A tyrosine in a loop of the antitoxin HicB from Rothia marks the site considered here, alongside a helix methionine, several acidic residues and the strand near the start of the chain. The binder is a nanobody. Its structures and binding outcomes are all predictions, with no measurement behind them.

Target sequence: MKTDLNVLARPWAGGWELIIDEDNATQVRSLTSARQQVIDYMGTLYPDIDFSTIRVHLIYEKVSEELESARRDLKLAQQKEEEAAAKIREVVRQLRQDGLSLGETAAILEVSKARVQQLQAA

Starting nanobody: EVQLVESGGRLVRTGGSLRLSCAASGYTFSIYPMGWFRQAPGKEREVVAAIDWDGGSTWYADSVKGRFTISRDNAKNTVYLQMNSLKPEDTAVYYCARLLFVSEEGVGEKGAQYWGQGTQVTVSS

In silico complex, binder last:
């Protein structure tokens, strides 16, 4: 089992402070160097552990909660879209089973015939 | 400031089940792995189970695989250990710990930064 390491990144006058925990922090001038700097720092703390393959997640403190909330919202929106599409596909199936044409089905659903065709193929 | 408080340890019969809880406070719970450790009388403390920060990866000692399940609830800042098919050999003080990392060489005390005070589990024959 490998775990990821979450590191808080705070800007300051000379670059970026990288906060690993309450007692351990390091610095880089550019976040593009952050992963290797964290690996090297961890290697000094735990010299008998190989960190060369650990994944480092940089958390920009001011936006991390907003970013995670936005990701959850996007996932929920996708789930709701998939659920709605499933409901509409069932309606299409029922209307076609009742004998309505593609054109009649599209008229009831207020969508194009191409959209009805897509809903049938899924 | 970092506090970990275990609860739920008690006397149970062989074959019984028990769920331990660990309430965490004083830090951002959701960005650190957590582990359960145990120490039997006269023995060294050993890792039992570990769980990654988001609950996506778990690890179990061979002696508890298939019987114990670690889980976490990041909204409640709590980690759990569900213990089934308990054996007298499971008798120990159980500790939860905040980990900084988990390695493939195993989850040992080296990655553990903060510990709870422990909860006693006793399994009678």
């Amino acid at each position: 089992m490998k775990t990821d390491l979450n590191v808080l990144a705070r800007p300051w006058a000379g670059g970026w402070e990288l906060i690993i925990d309450e007692d351990n922090a390091t610095q880089v001038r550019s976040l593009t160097s952050a992963r290797q700097q964290v690996i090297d720092y961890m290697g000094t703390l735990y010299p008998d552990i190989d960190f060369s393959t650990i994944r480092v997640h940089l958390i920009y403190e001011k936006v991390s909660e907003e970013l995670e909330s936005a990701r959850r919202d996007l996932k929920l929106a996708q789930q709701k879209e998939e659920e709605a599409a499933a409901k509409i596909r069932e309606v299409v199936r029922q209307l076609r089973q009742d004998g309505l044409s593609l054109g009649e089905t599209a008229a009831i659903l207020e969508v194009s015939k191409a959209r009805v065709q897509q809903l049938q193929a899924a | 400031e970092v506090q970990l408080v275990e609860s739920g340890g008690r006397l149970v019969r062989t074959g019984g089940s028990l769920r331990l809880s660990c309430a965490a406070s004083g830090y951002t719970f959701s960005i650190y792995p957590m582990g359960w450790f145990r120490q039997a009388p006269g023995k060294e403390r050993e890792v039992v189970a570990a769980i990654d920060w988001d609950g996506g990866s778990t690890w179990y000692a061979d002696s508890v695989k298939g019987r114990f399940t670690i889980s976490r609830d990041n909204a409640k800042n709590t980690v759990y250990l569900q213990m089934n098919s308990l054996k007298p050999e499971d008798t120990a003080v159980y500790y939860c710990a905040r980990l900084l990392f988990v390695s493939e060489e195993g989850v040992g005390e080296k990655g553990a930064q903060y510990w709870g005070q422990g909860t006693q589990v006793t399994v009678s024959s």

Residues are numbered sequentially along each chain, not by an antibody scheme. Every swap is in the nanobody, and the starting design is the current lead until a variant beats it.

## Variant 1: V102F

V102 in CDR3 touches target M1 and T3 and pairs its backbone with T3. With phenylalanine, computed binding holds level. The backbone pairing moves to target D4 and the side-chain contacts disappear, suggesting an even trade.

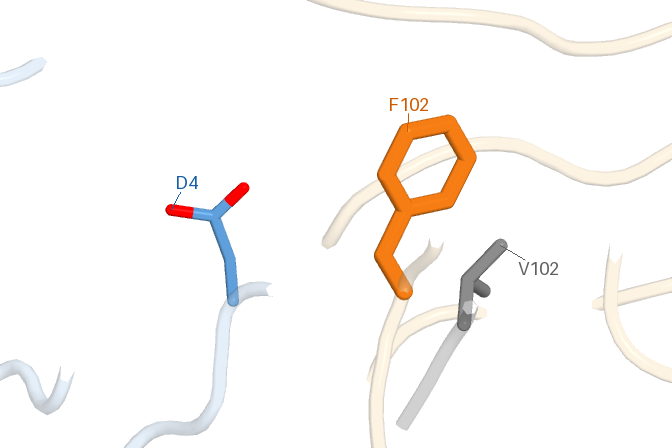
V102F near target D4, with the old binder laid onto the new pose, the old side chain gray, the new one orange and the target blue. Only one of the repeated predictions is pictured each time, with dashes for its possible hydrogen bonds; the description keeps to bonds found in a majority of the models.

## Variant 2: K110R

K110 in CDR3 forms a salt bridge with target D48. The variant roughly ties with the current lead in the prediction. Arginine, also positively charged, keeps the bridge.

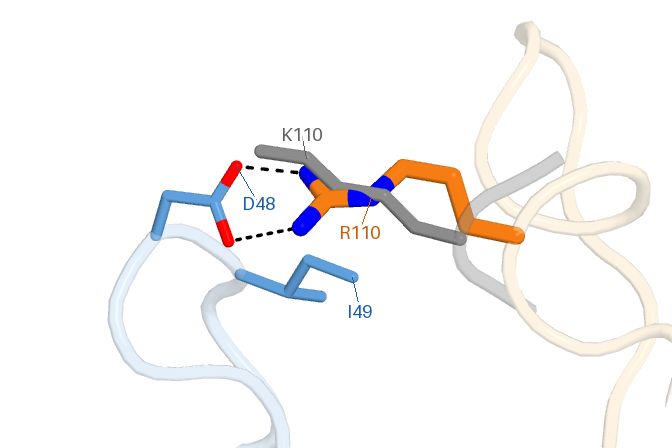
K110R beside target D48 and I49.

## Variant 3: A50M and K110Y

A50 in CDR2 only grazes target M1, while K110 bridges to D48. Expected binding is about the same. M50 now rests against target M1, and Y110 against Y46 and I49, so added packing may offset the lost salt bridge.

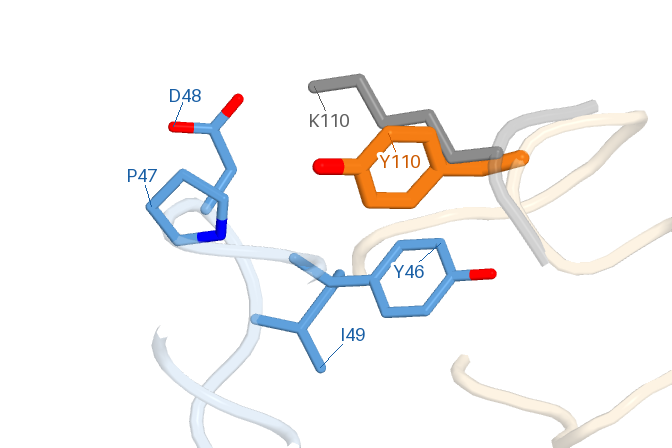
K110Y with target Y46, P47, D48 and I49.

## Variant 4: D52K

D52 in CDR2 touches target T3 and hydrogen-bonds to it. Reversing its charge leaves computed binding essentially unchanged. Lysine forms a salt bridge with target D4 instead, apparently replacing one polar contact with another of similar worth.

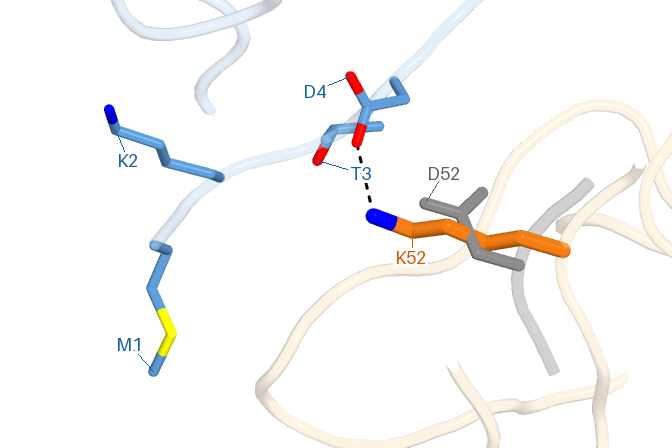
D52K alongside target M1 through D4.

## Variant 5: L100Y and K110Q

L100 in CDR3 nestles among target L5, I20 and M42, and K110 pairs with D48. This variant comes out far behind in the prediction. It cannot be placed reliably, so its contacts are unknown. Since variant 3 tolerates losing the bridge, the likelier cause is a bulky, polar-tipped tyrosine in a hydrophobic space.

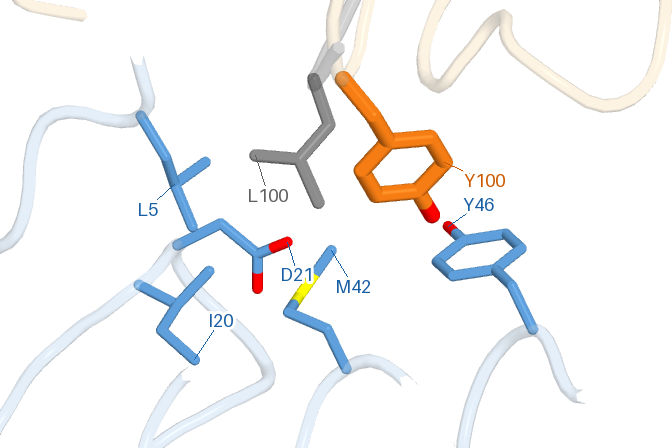
L100Y laid onto the earlier design's pose, among target L5, I20, D21, M42 and Y46.

## Variant 6: V102F and K110E

V102 lies along target M1 and T3, and K110 supplies the charge opposite D48. The prediction puts this pair about even with the current lead. F102 again pairs with the backbone of target D4, while E110 merely brushes Y46 and I49. The salt bridge seems dispensable.

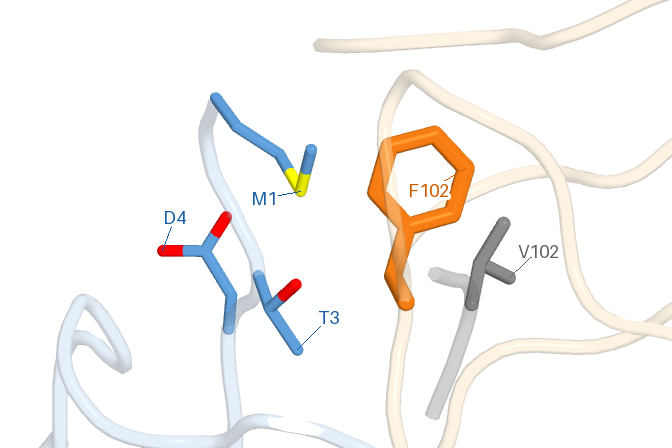
V102F with target M1, T3 and D4.

## Variant 7: P33Y and L100W

P33 in CDR1 hardly reaches target T3, whereas L100 contacts L5, I20 and M42. The variant is expected to be a much weaker binder. No dependable pose emerges. Crowding at position 100 would fit variant 5 too, but replacing the proline could also reshape CDR1.

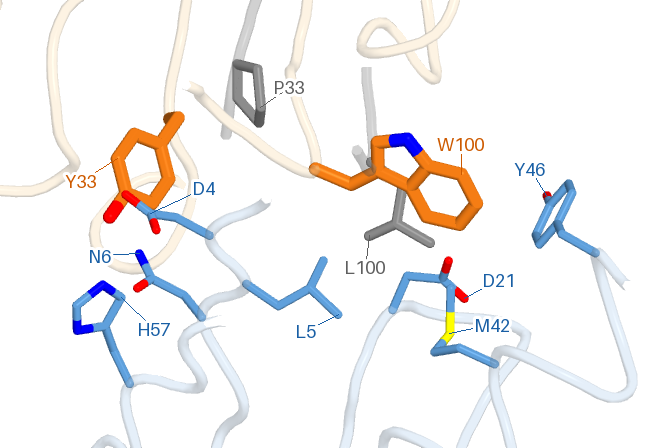
L100W and P33Y amid target residues including L5, N6, M42 and Y46.

## Variant 8: Y32I and S57L

Y32 in CDR1 hydrogen-bonds to the backbone of target I20, and S57 in CDR2 touches M1. Computed binding goes down. The pose is uncertain; isoleucine cannot make tyrosine's hydrogen bond, which may matter, but neither swap is tested alone.

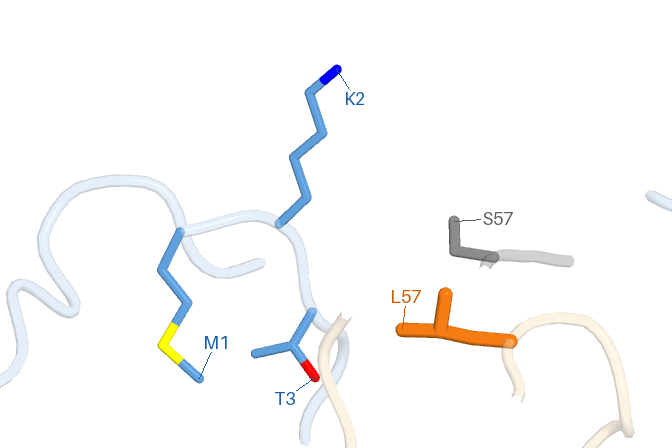
S57L near target M1, K2 and T3.

## Variant 9: F101L

F101 in CDR3 sits among target M42, Y46, I49 and F51. Leucine comes out behind in the prediction. Without a trustworthy pose the reason is tentative, but a smaller side chain probably fills this partly aromatic patch less well.

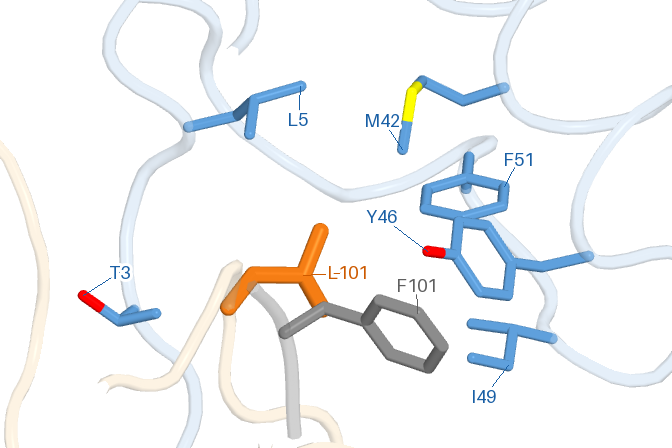
F101L with target residues including M42, Y46, I49 and F51.

## Variant 10: D52N

Here D52, the hydrogen-bond partner of target T3, becomes a neutral amide. Computed binding hardly moves. N52 bonds to target D4 instead, seemingly another even exchange.

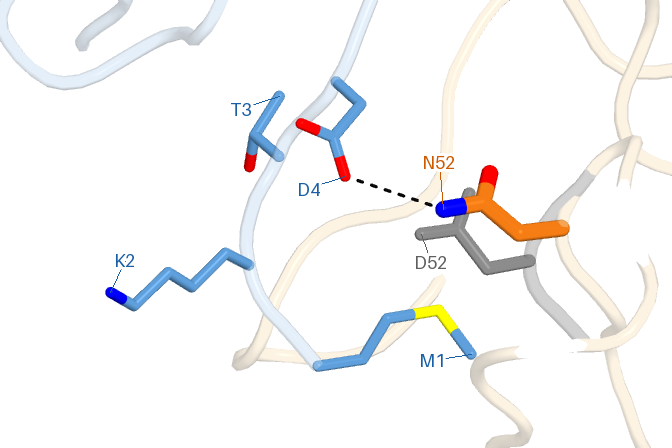
D52N next to target M1 through D4.

## Variant 11: F101L and V102H

F101 occupies the patch around target Y46, and V102 contacts M1 and T3. Computed binding goes down sharply, and the model settles on no reliable arrangement. The drop exceeds that of F101L alone, suggesting that the more polar histidine adds a cost in this setting.

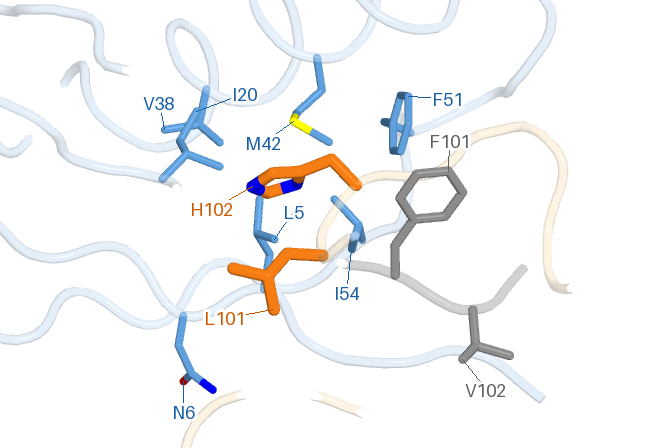
F101L and V102H laid onto the earlier design's pose, near target L5, N6, I20, M42 and F51.

## Variant 12: D52L and F101W

D52 bonds to target T3, while F101 meets M42, Y46, I49 and F51. The variant is expected to bind about as well as the current lead. Tryptophan keeps those partners and adds T3, and L52 leans on target D4. The patch appears to accept a larger hydrophobic ring.

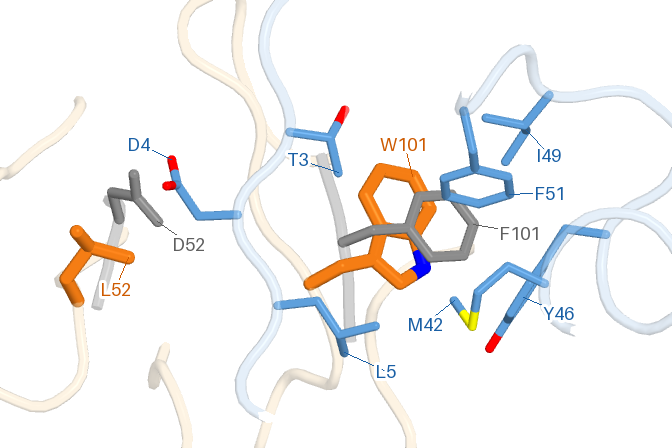
F101W and D52L with target residues including T3, D4, M42, Y46 and F51.

## Variant 13: V102F and E104Y

V102 pairs with target T3, and E104, also in CDR3, only skims M1. This variant comes out far ahead in the prediction and becomes the current lead, carrying both swaps forward.

F102 pairs its backbone with target D4, and Y104 does likewise with K2. The tyrosine also lies against K2 and D4 and hydrogen-bonds to D4. Because V102F alone changes little, the gain probably comes from E104Y, perhaps helped by F102. It extends the backbone pairing and removes a negative charge near an acidic target residue.

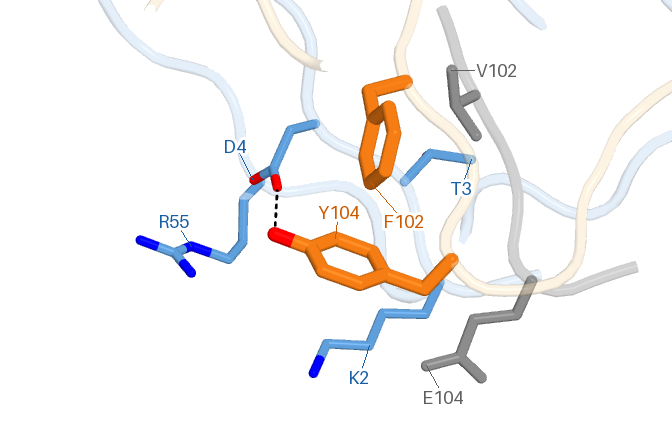
E104Y and V102F with target K2, T3, D4 and R55, the old binder laid onto the new pose.

## Variant 14: D52N

In the current lead, D52 has no consistent target contact. With asparagine, computed binding goes up, and the swap is kept. N52 hydrogen-bonds to target D4, and the neighboring binder residue W53 gains contact with L5. In variant 10 this swap costs a bond to T3; here there is none to lose, which may explain the difference.

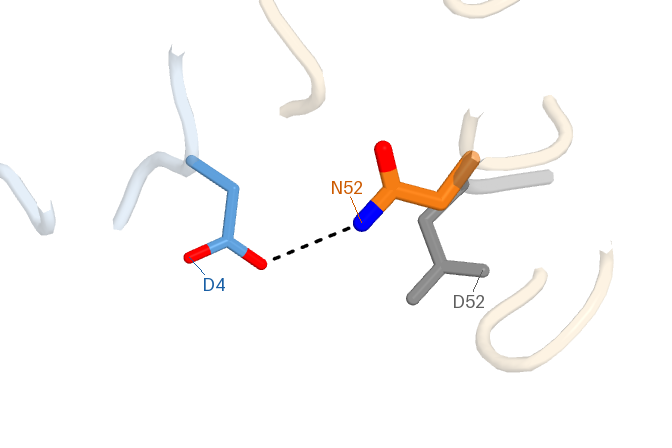
D52N beside target D4.

## Variant 15: I31R and K110R

I31 in CDR1 touches target I59 and bonds through its backbone to N6, while K110 bridges to D48. The variant is expected to be a stronger binder and becomes the current lead.

R31 hydrogen-bonds to the backbones of target N6, I19 and I20 and to the N6 side chain, and binder Y32 regains its bond to I20. R110 keeps the bridge and adds a backbone hydrogen bond to target Y46. K110R alone is neutral in the starting design, so the R31 network is the likelier source of the gain, though it is not isolated.

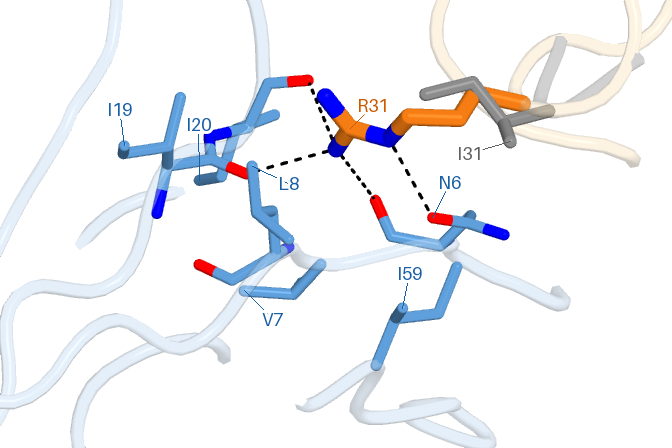
I31R among target N6, V7, L8, I19, I20 and I59.

## Variant 16: R98Y and S103I

In CDR3, R98 forms a salt bridge with target E22, and S103 touches M1. The pair falls far behind in the prediction. Y98 bonds to target D21 instead, I103 still touches M1, and binder R31 shifts toward I59 and E61. Losing the bridge and disturbing the R31 network may both contribute.

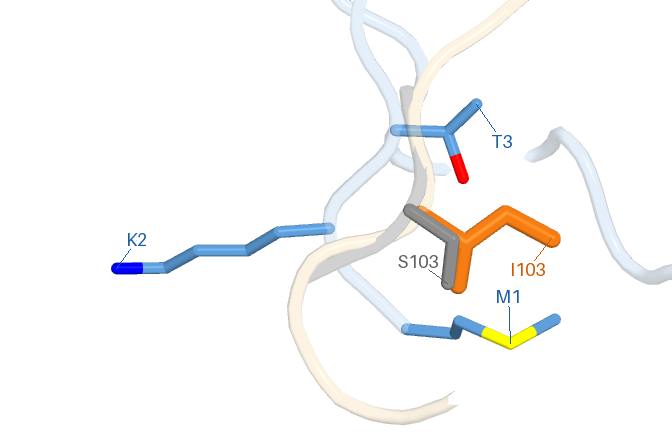
S103I with target M1, K2 and T3.

## Variant 17: R31W and Y114D

R31 bonds to target N6, I19 and I20, while Y114 in CDR3 scarcely meets E22. A much weaker binder is expected. W31 makes a backbone bond to N6 and lies against target L8, I59 and E61, and D114 finds no stable partner. The new packing probably cannot replace arginine's hydrogen bonds, although an acid near E22 could also hurt.

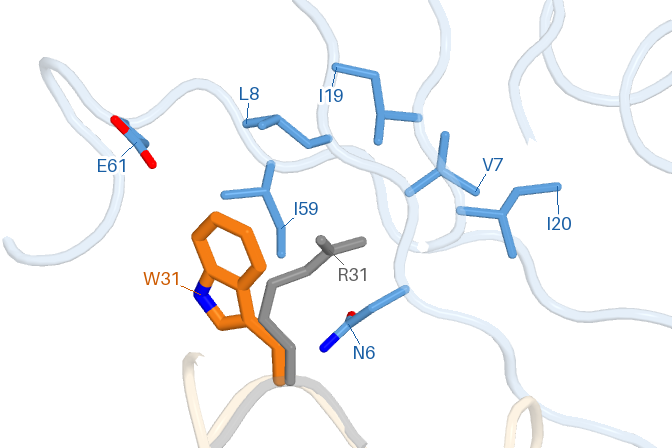
R31W with target residues including N6, L8, I59 and E61.

## Variant 18: R31T and F101Y

R31 ties into target N6, I19 and I20, and F101 contacts T3, M42, Y46 and F51. Computed binding goes down steeply. T31 manages only a backbone bond to N6 and contact with I59, Y101 loses M42 and Y46, and binder Y32 loses its bond to I20. Threonine is probably too short, and the tyrosine hydroxyl may suit the hydrophobic patch poorly; their effects cannot be separated.

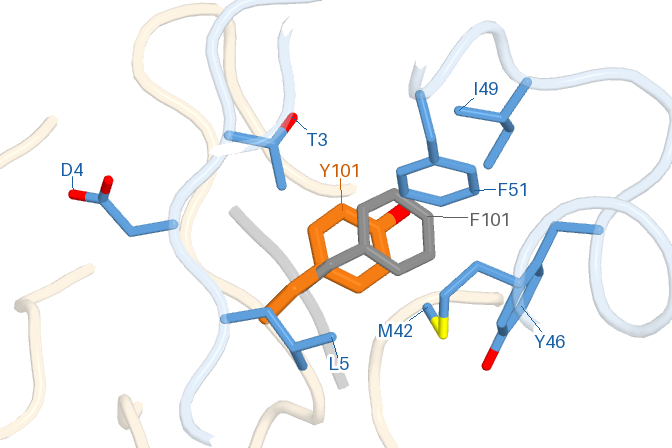
F101Y with target residues including T3, M42, Y46 and F51.

## What the target wants

The best design is variant 15, which carries I31R, D52N, V102F, E104Y and K110R. It comes out far ahead of the start in the prediction, with a confidently modelled interface.

Final nanobody: EVQLVESGGRLVRTGGSLRLSCAASGYTFSRYPMGWFRQAPGKEREVVAAINWDGGSTWYADSVKGRFTISRDNAKNTVYLQMNSLKPEDTAVYYCARLLFFSYEGVGERGAQYWGQGTQVTVSS

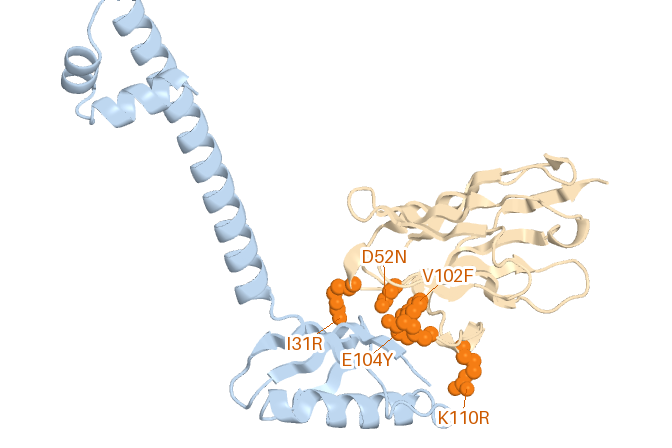
The final complex, with the target pale blue, the binder pale orange and the side chains that differ from the start as orange spheres.

The predictions favor a hydrophobic center in CDR3: leucine at 100 against target I20 and M42, and phenylalanine, or possibly tryptophan, at 101 against M42, Y46 and F51. Beside it, they favor backbone pairing from binder positions 102 and 104 to target D4 and K2, with tyrosine at 104 and, once that pairing is present, asparagine at 52. Around this center, they favor arginine at 31 and tyrosine at 32 for bonding to the target backbone, and arginine at 98 opposite target E22. Position 110 tolerates varied chemistry.

The predictions argue against shrinking F101 to leucine. On the less direct evidence of paired swaps, they also disfavor large aromatics at 100, tyrosine at 101, histidine at 102, and replacing R31, Y32 or R98.